Biochemist: What surface does this minibinder cover on its target, a BlaI/MecI/CopY family transcriptional regulator from Xanthomonadales?

The target sequence: MLRFRDWSLGELEVAVCNSLWDAGETDVRGMHERIGVPRGIASNTIQSALERLYRKGMLHRRKVSHAFYYAPAMTRAAFAAGVLDGVASALGGGAQPLLAAFVEHAEQIDPAALDQLEALVRSARARSDHKE

The starting binder: SEFYERLKKKYEELSPEMSERDRSKVEAFLYALEEGGPEAAAQLFMVFMVLYPEGKSEALNELFDIMRELYEAFYEAEEEEEEQ

A model of the two together, with the target as the first chain:
Amino acid sequence: MLRFRDWSLGELEVAVCNSLWDAGETDVRGMHERIGVPRGIASNTIQSALERLYRKGMLHRRKVSHAFYYAPAMTRAAFAAGVLDGVASALGGGAQPLLAAFVEHAEQIDPAALDQLEALVRSARARSDHKE
Amino acid sequence: SEFYERLKKKYEELSPEMSERDRSKVEAFLYALEEGGPEAAAQLFMVFMVLYPEGKSEALNELFDIMRELYEAFYEAEEEEEEQ
């Protein structure tokens, strides 16, 4: 069990997610060709990363013949917001520096993303207070 | 901590050549580390990896390499729970 929240990912898991967000769904063989072969990573290691991401709820999968094809269960922005929610909770309500770090991203991708990040920070503070 | 002081010292050395937006990312990491601890800082670095996979300044990349050390050490400690 990871010491991080359920959202914690290793570097390979991040690379797999980034590949799926950028290039679309694929199976183990395709992911091995995309990032495994260039990095010298075995196919079994790629398969384990895909399975861990699926178990964490980060990916959906569908069976096609004898192989699973994996796709992201959420957008890159939704994932980032979920992780930031956990960070804001650990900070106990002082999340303003986090917002400054992400202004560039929010403005470039989704004008409403800043409002969503602020709402998540407020929600995280409220959840910390509601813990019994 | 030795890690916090090492990162902060390197940041102070590089910050004059960094944009305000890049400095904000490093300051957010230092804040998360100081106020939320290593796990919170490691999670924040993971967000940086997801949102900014490329196109960073040279100064930010050097600081990110230091942040990555924390992330890898923290993640590897979690993997020690594997048993035979």
């Amino acid at each position: 069990m990871l010491r991080f929240r359920d959202w914690s990912l290793g570097e390979l898991e991040v690379a797999v997610c980034n590949s799926l967000w950028d290039a679309g769904e694929t199976d183990v063989r395709g992911m091995h060709e995309r990032i495994g072969v260039p990095r010298g990573i075995a196919s079994n290691t790629i398969q384990s990363a895909l399975e861990r991401l699926y178990r964490k709820g980060m990916l959906h999968r569908r069976k096609v013949s004898h192989a699973f094809y994996y796709a992201p269960a959420m957008t890159r922005a939704a994932f980032a917001a979920g992780v930031l929610d956990g960070v804001a909770s650990a900070l106990g309500g002082g999340a303003q520096p986090l917002l400054a770090a992400f202004v560039e991203h929010a403005e470039q991708i989704d004008p409403a993303a800043l409002d969503q990040l602020e709402a998540l920070v407020r929600s995280a503070r409220a959840r910390s207070d509601h813990k019994e | 901590s030795e890690f916090y002081e090492r990162l902060k010292k390197k940041y102070e050395e590089l910050s004059p050549e960094m944009s305000e937006r890049d400095r904000s990312k490093v300051e957010a990491f230092l804040y998360a580390l100081e106020e939320g601890g290593p796990e919170a800082a490691a999670q924040l670095f993971m967000v940086f990896m997801v949102l900014y996979p490329e196109g960073k300044s040279e100064a930010l990349n050097e600081l990110f390499d230091i942040m990555r050390e924390l992330y890898e050490a923290f993640y590897e400690a979690e993997e020690e729970e594997e048993e035979q």

Structural biologist: A largely hydrophobic surface with charged edges. Binder helix 2 lies along the target from Leu91 to Glu104, helix 3 covers target Trp7, Phe79, Val83 and Phe102, and helix 4 meets target Phe4 and Leu9. All structures and outcomes here are computed predictions, plausible but unconfirmed by measurement.

Biochemist: The starting binder is our reference until something improves on it. How does the first round, Ala40→Tyr with Leu51→Tyr, fare?

Structural biologist: It is expected to make little difference. In helix 3, Tyr40 rests on target Val87 and Ala90, which alanine only grazes. Tyr51 trades target His105 for Ile109 and hydrogen-bonds to the target's Ala77 backbone. Lost packing elsewhere may offset these gains, and neither mutation is kept.

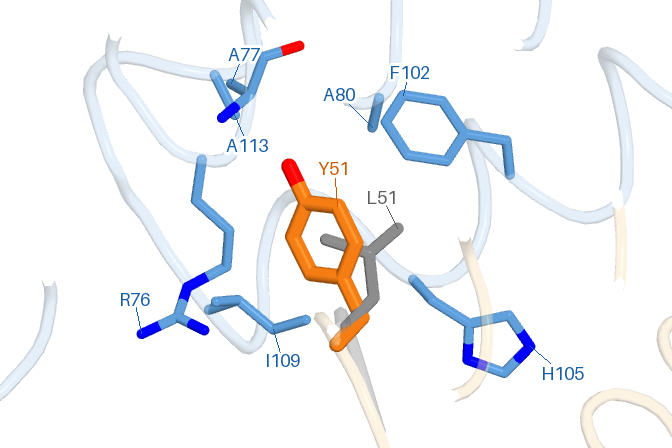
Leu51→Tyr, with the old side chain gray, the new one orange, and target residues including Arg76, Ala77 and Ile109 blue. These views use one predicted model apiece and draw its polar contacts as dashes; the discussion ignores those that don't recur across predictions.

Biochemist: What about Glu39→Phe with Glu79→Phe?

Structural biologist: No real change is expected. Phe39 in helix 3 keeps glutamate's contact with target Phe4 and adds target Arg3, but binder Ala42 loses Phe4. Position 79 in helix 4 goes from brushing target Arg52 to having no stable partner.

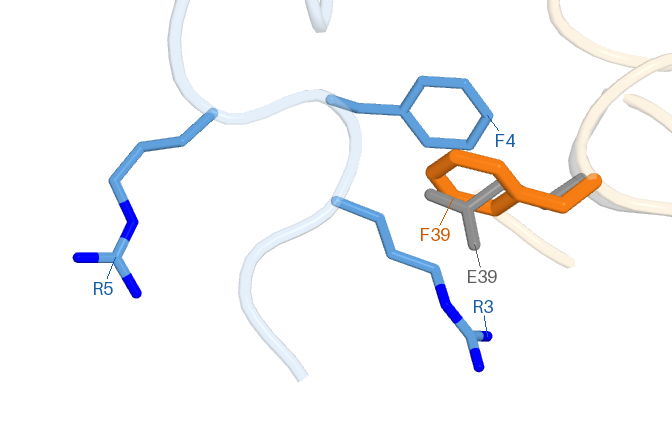
Glu39→Phe beside target Arg3, Phe4 and Arg5.

Biochemist: And Met46→Leu with Tyr75→Arg?

Structural biologist: This pair is expected to help, and it becomes the reference. Leu46 in helix 3 keeps methionine's hydrophobic target partners, Trp7, Leu9, Phe79 and Val83, while dropping Ser8. Arg75 in helix 4 retains target Leu9 and Gly10 and adds Phe4. Binder Gln43 also gains packing on target Trp7 and Val83. The less flexible leucine may suit this greasy patch, but the credit cannot be divided.

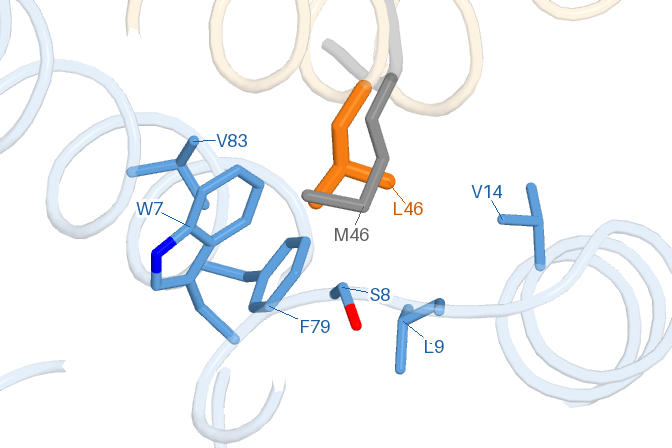
Met46→Leu among target Trp7, Leu9, Phe79 and Val83.

Biochemist: What comes of Arg21→Ser with Leu44→Gln?

Structural biologist: They are expected to hurt, so the reference stands. Arg21 in helix 2 bonds to the target's Glu104 backbone, lies against His105 and pairs with Glu107, whereas serine hardly reaches Glu104. In helix 3, Gln44 keeps target Leu98 but loses Phe102, as does binder Phe48. Either the lost polar contacts or an amide in a hydrophobic spot could be responsible.

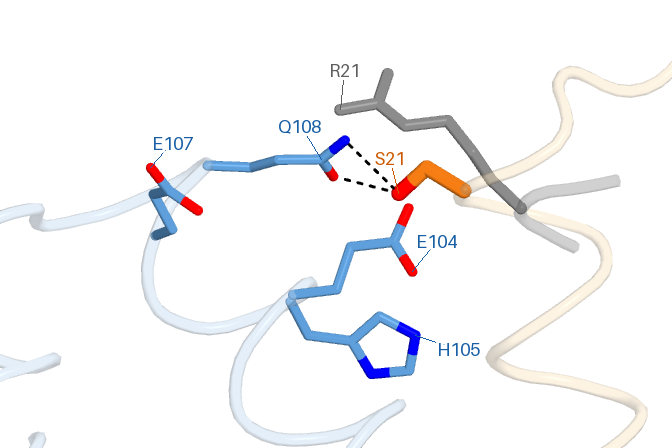
Arg21→Ser near target Glu104, His105 and Glu107.

Biochemist: How about Ala40→Leu with Phe74→Met?

Structural biologist: The expected effect is neutral. Leu40 reaches further than alanine, settling on target Val87, Ala90 and Leu91, while Met74 in helix 4 takes over the contact with target Phe4. As with tyrosine, extra bulk at position 40 brings no evident benefit.

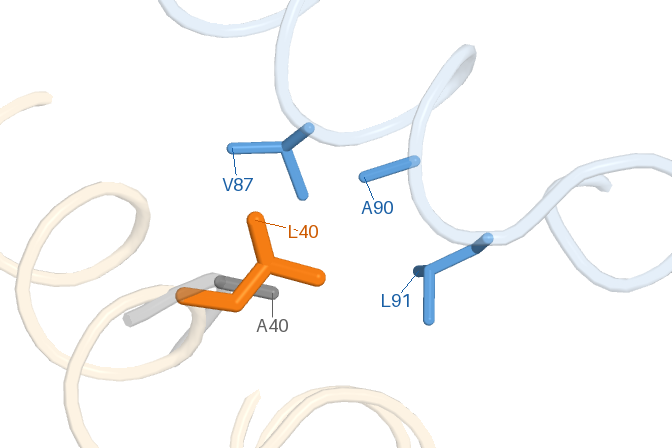
Ala40→Leu beside target Val87, Ala90 and Leu91.

Biochemist: What do Tyr71→Trp and Arg75→Met do?

Structural biologist: Together they are expected to hurt. Tyr71 in helix 4 sits against target Phe4 and Leu9 and hydrogen-bonds to the Leu9 backbone. Tryptophan loses that bond and shifts to target Gly10 and Glu11. Met75 touches target Ser8 and Leu9 but gives up Phe4 and Gly10. Losing tyrosine's hydroxyl is a plausible cause, though either mutation could contribute.

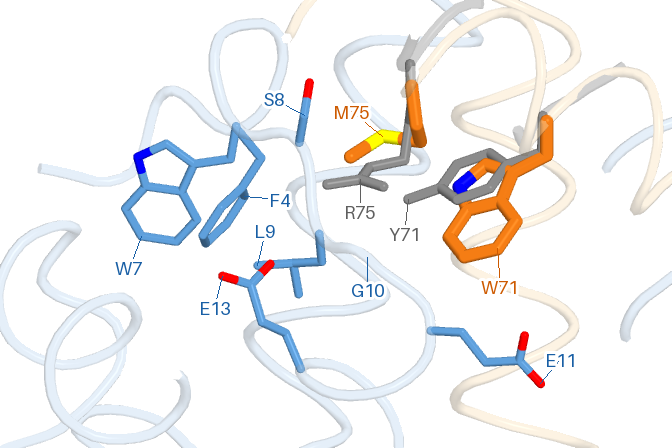
Tyr71→Trp and Arg75→Met with target Phe4, Ser8, Leu9, Gly10 and Glu11.

Biochemist: And Glu20→Tyr alone?

Structural biologist: It is expected neither to help nor to hurt. This helix 2 glutamate lies near another negative charge, target Glu104. Tyrosine removes that pairing but only skims target Ala100, so the repulsion probably costs little. Glu20 stays.

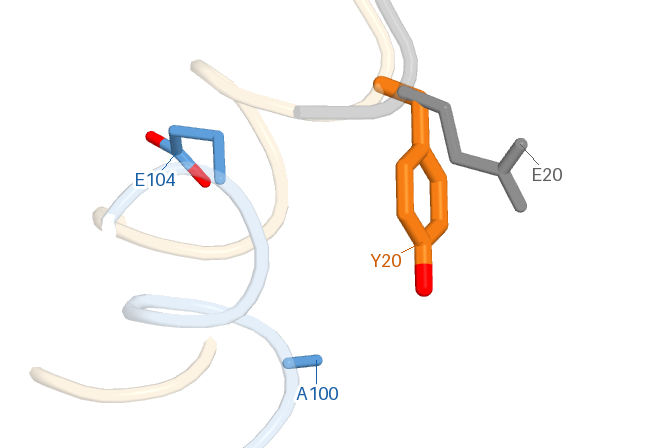
Glu20→Tyr near target Ala100 and Glu104.

Biochemist: What happens with Phe74→Trp?

Structural biologist: Essentially no change is predicted. The larger ring contacts target Ser8 in place of Phe4. Taken with the methionine variant, this suggests that position 74 accepts various large nonpolar side chains.

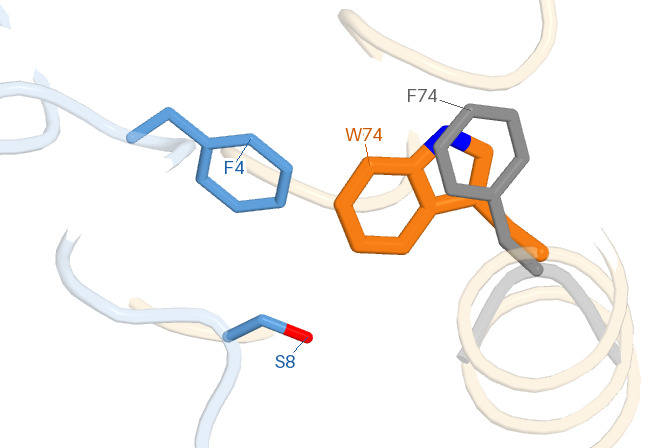
Phe74→Trp beside target Phe4 and Ser8.

Biochemist: How does the round with Ala32→Gly and Gly36→Ala go?

Structural biologist: That swap is expected to hurt. Gly32 loses alanine's faint contact with target Leu91, although Ala36 sits more closely on target Ala90 and Leu91 than glycine does. The cause may lie within helix 2: glycine tends to destabilize a helix's middle, yet near its end can adopt backbone angles that alanine disfavors.

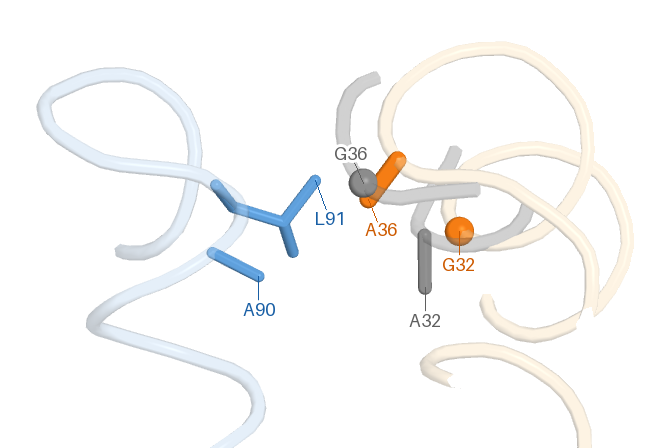
Ala32→Gly and Gly36→Ala near target Ala90 and Leu91.

Biochemist: What about Ala28→Gln?

Structural biologist: Glutamine is expected to help, and it joins the reference. Alanine at this helix 2 position touches only target Leu98, while glutamine also reaches Ala101 and Phe102. Binder Glu20 and Ser24 gain contact with target His105 too. The benefit probably comes from reach, since a polar side chain can still pack through its methylene groups.

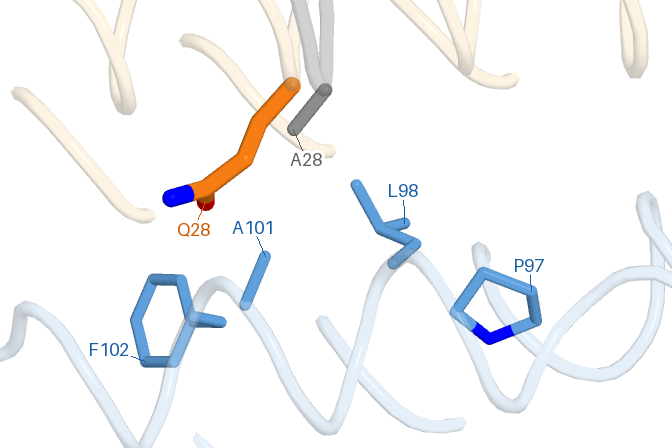
Ala28→Gln with target Leu98, Ala101 and Phe102.

Biochemist: And Leu51→Met with Glu78→Tyr?

Structural biologist: They are expected to leave things about level. Met51 keeps target Arg76 and Ala80 and exchanges Phe102 for Ile109. In helix 4, position 78 moves from target Phe4 to Arg5. These look like even trades, and neither is carried forward.

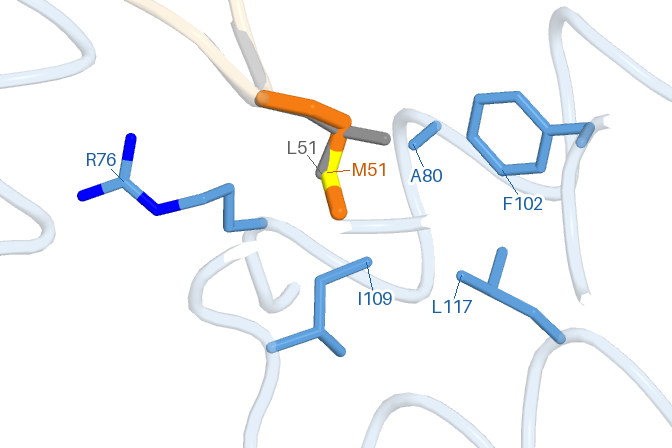
Leu51→Met among target Arg76, Ala80, Phe102 and Ile109.

Biochemist: What follows from Arg75→Thr with Glu78→Phe?

Structural biologist: No appreciable effect is expected. The shorter Thr75 holds target Phe4 but lets go of Ser8 and Leu9, and Phe78 shifts from target Phe4 to Arg5. Arginine therefore seems dispensable at position 75, at least in this combination.

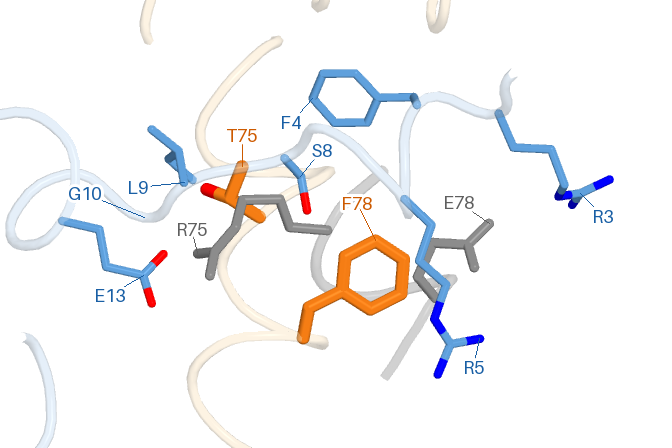
Arg75→Thr and Glu78→Phe near target Phe4, Arg5, Ser8 and Leu9.

Biochemist: How do Arg21→His and Leu70→Phe compare with the reference?

Structural biologist: They are expected to help, and both are carried forward. His21 gives up the salt bridge to target Glu107 but stays against it, and adds packing and a hydrogen bond with target His105. Binder Gln28 gains a bond to the target's Ala101 backbone. Position 70 in helix 4 has no lasting target contact before or after, so any contribution may come through the binder's own fold.

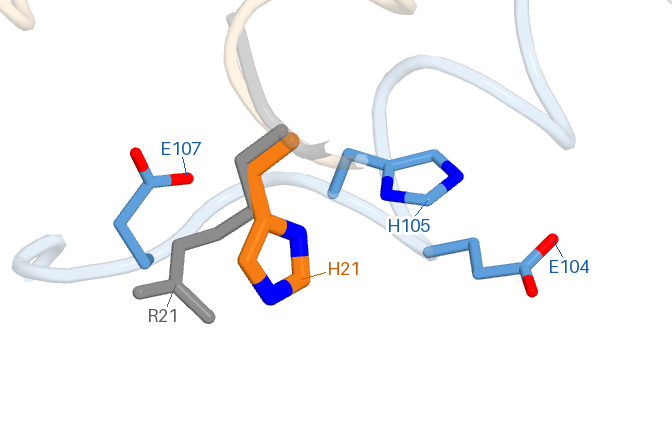
Arg21→His beside target Glu104, His105 and Glu107.

Biochemist: What about Ala32→Tyr with Glu35→Val?

Structural biologist: This round is expected to hurt. Both helix 2 positions go from marginal contact to resting on target Leu98, and Tyr32 bonds to its backbone. Further along the helix, however, binder His21 loses its hydrogen bond to target His105. The added bulk may shift how the helix sits.

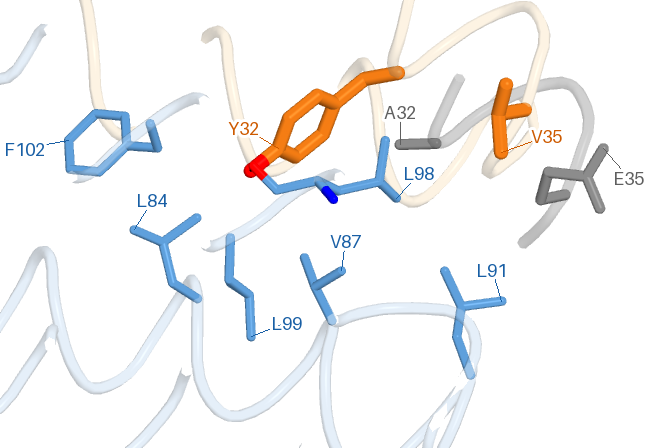
Ala32→Tyr and Glu35→Val with target Leu91, Leu98 and Phe102.

Biochemist: And Phe48→Ile?

Structural biologist: It is expected to hurt badly. Both side chains contact target Phe102 from helix 3, but with isoleucine, binder Glu20 loses target His105 and binder His21 loses target Glu107. Other packing appears, so contacts alone don't explain so large an effect. A beta-branched residue may be a poor substitute for the flat ring in this helix.

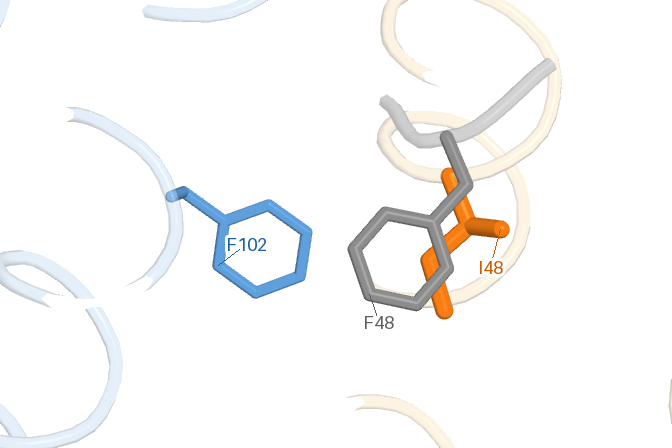
Phe48→Ile beside target Phe102.

Biochemist: What does Glu79→Leu do?

Structural biologist: Little is expected to change, and it is not kept. Neither residue engages the target consistently, which probably explains the position's indifference, as with phenylalanine earlier.

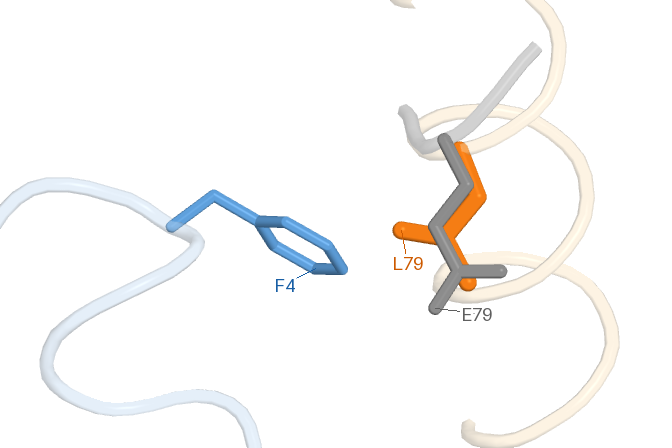
Glu79→Leu shown with target Phe4.

Biochemist: And Glu72→Arg together with Glu79→Leu?

Structural biologist: The prediction is again neutral. Glu72 in helix 4 only brushes target Gly10 and Glu11, whereas arginine forms a salt bridge with Glu11. Leu79 still has no stable partner, and binder Gln28 loses its bond to target Ala101.

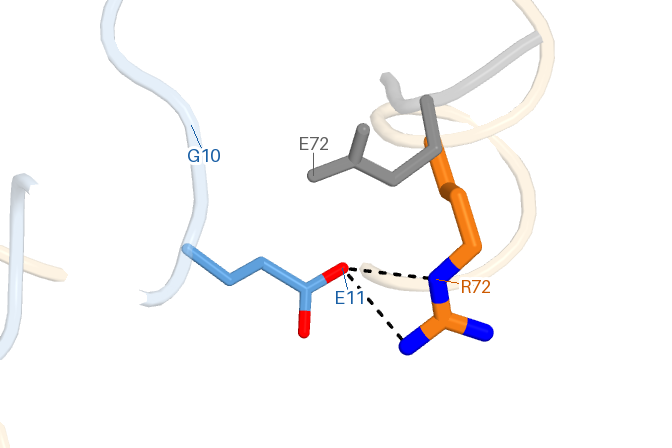
Glu72→Arg, from the paired mutations, near target Gly10 and Glu11.

Biochemist: What about Glu72→Arg by itself?

Structural biologist: It too is expected to make no real difference. The same salt bridge forms and the same Gln28 bond disappears. They may cancel, or the charge pair may be worth little because both partners must shed water to form it.

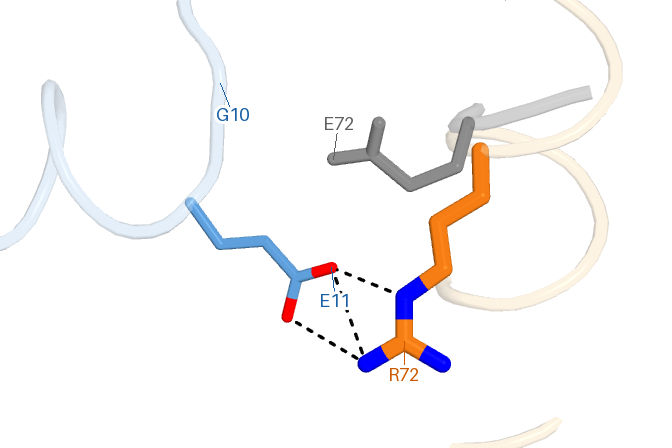
Glu72→Arg alone, near target Gly10 and Glu11.

Biochemist: How do His21→Arg and Glu35→Asn fare?

Structural biologist: They are expected to roughly match the reference, which stays. Arg21 exchanges the hydrogen bond to target His105 for a salt bridge with target Glu107 while lying against both. Asn35, like glutamate, scarcely reaches target Leu91. This cautions against crediting histidine alone for the earlier gain alongside Phe70.

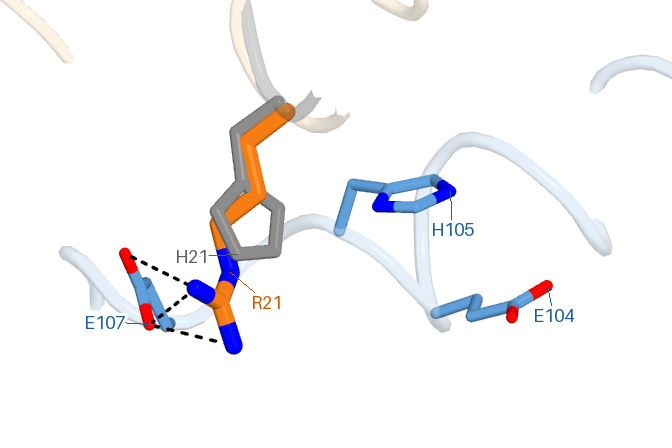
His21→Arg beside target Glu104, His105 and Glu107.

Biochemist: Which design is best overall?

Structural biologist: The one carrying Arg21→His, Ala28→Gln, Met46→Leu, Leu70→Phe and Tyr75→Arg, which together are expected to help greatly relative to the start.

Its sequence: SEFYERLKKKYEELSPEMSEHDRSKVEQFLYALEEGGPEAAAQLFLVFMVLYPEGKSEALNELFDIMREFYEAFREAEEEEEEQ

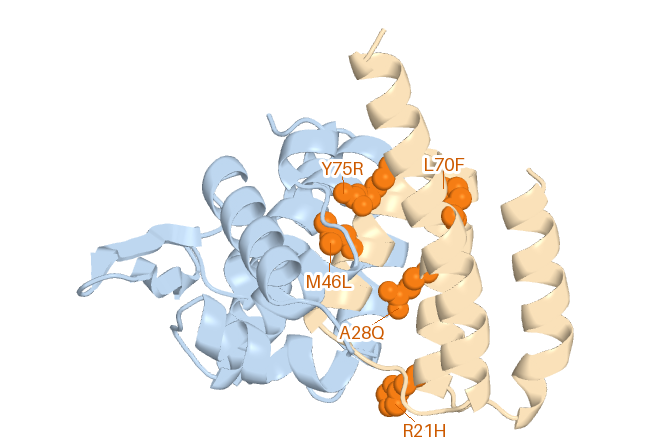
The final complex, with the target pale blue, the binder pale orange and side chains that differ from the start as orange spheres.

Biochemist: So what does this target want from a binder?

Structural biologist: The predictions favor a hydrophobic center on helix 3. Binder Leu46, Val47, Val50 and Leu51 cover the target's surface around Trp7, Phe79, Ala80 and Val83, and binder Phe48 sets its ring against target Phe102.

On helix 2, they favor glutamine's reach at position 28, toward target Ala101 and Phe102, and histidine or arginine at 21, against target His105 and Glu107. Binder Tyr31 and, on helix 4, Tyr71 combine packing with hydrogen bonds to the target backbone at Gly94 and Leu9, respectively. Binder positions 74, 78 and 79 appear more forgiving.

Above all, the predictions argue against isoleucine at 48. Less certainly, because the mutations come in pairs, they disfavor serine at 21, glutamine at 44, tryptophan at 71, and glycine or tyrosine at 32. Extra packing from position 40 or a salt bridge from 72 brings no predicted gain in binding, so a new contact is best judged alongside what the rest of the interface gives up.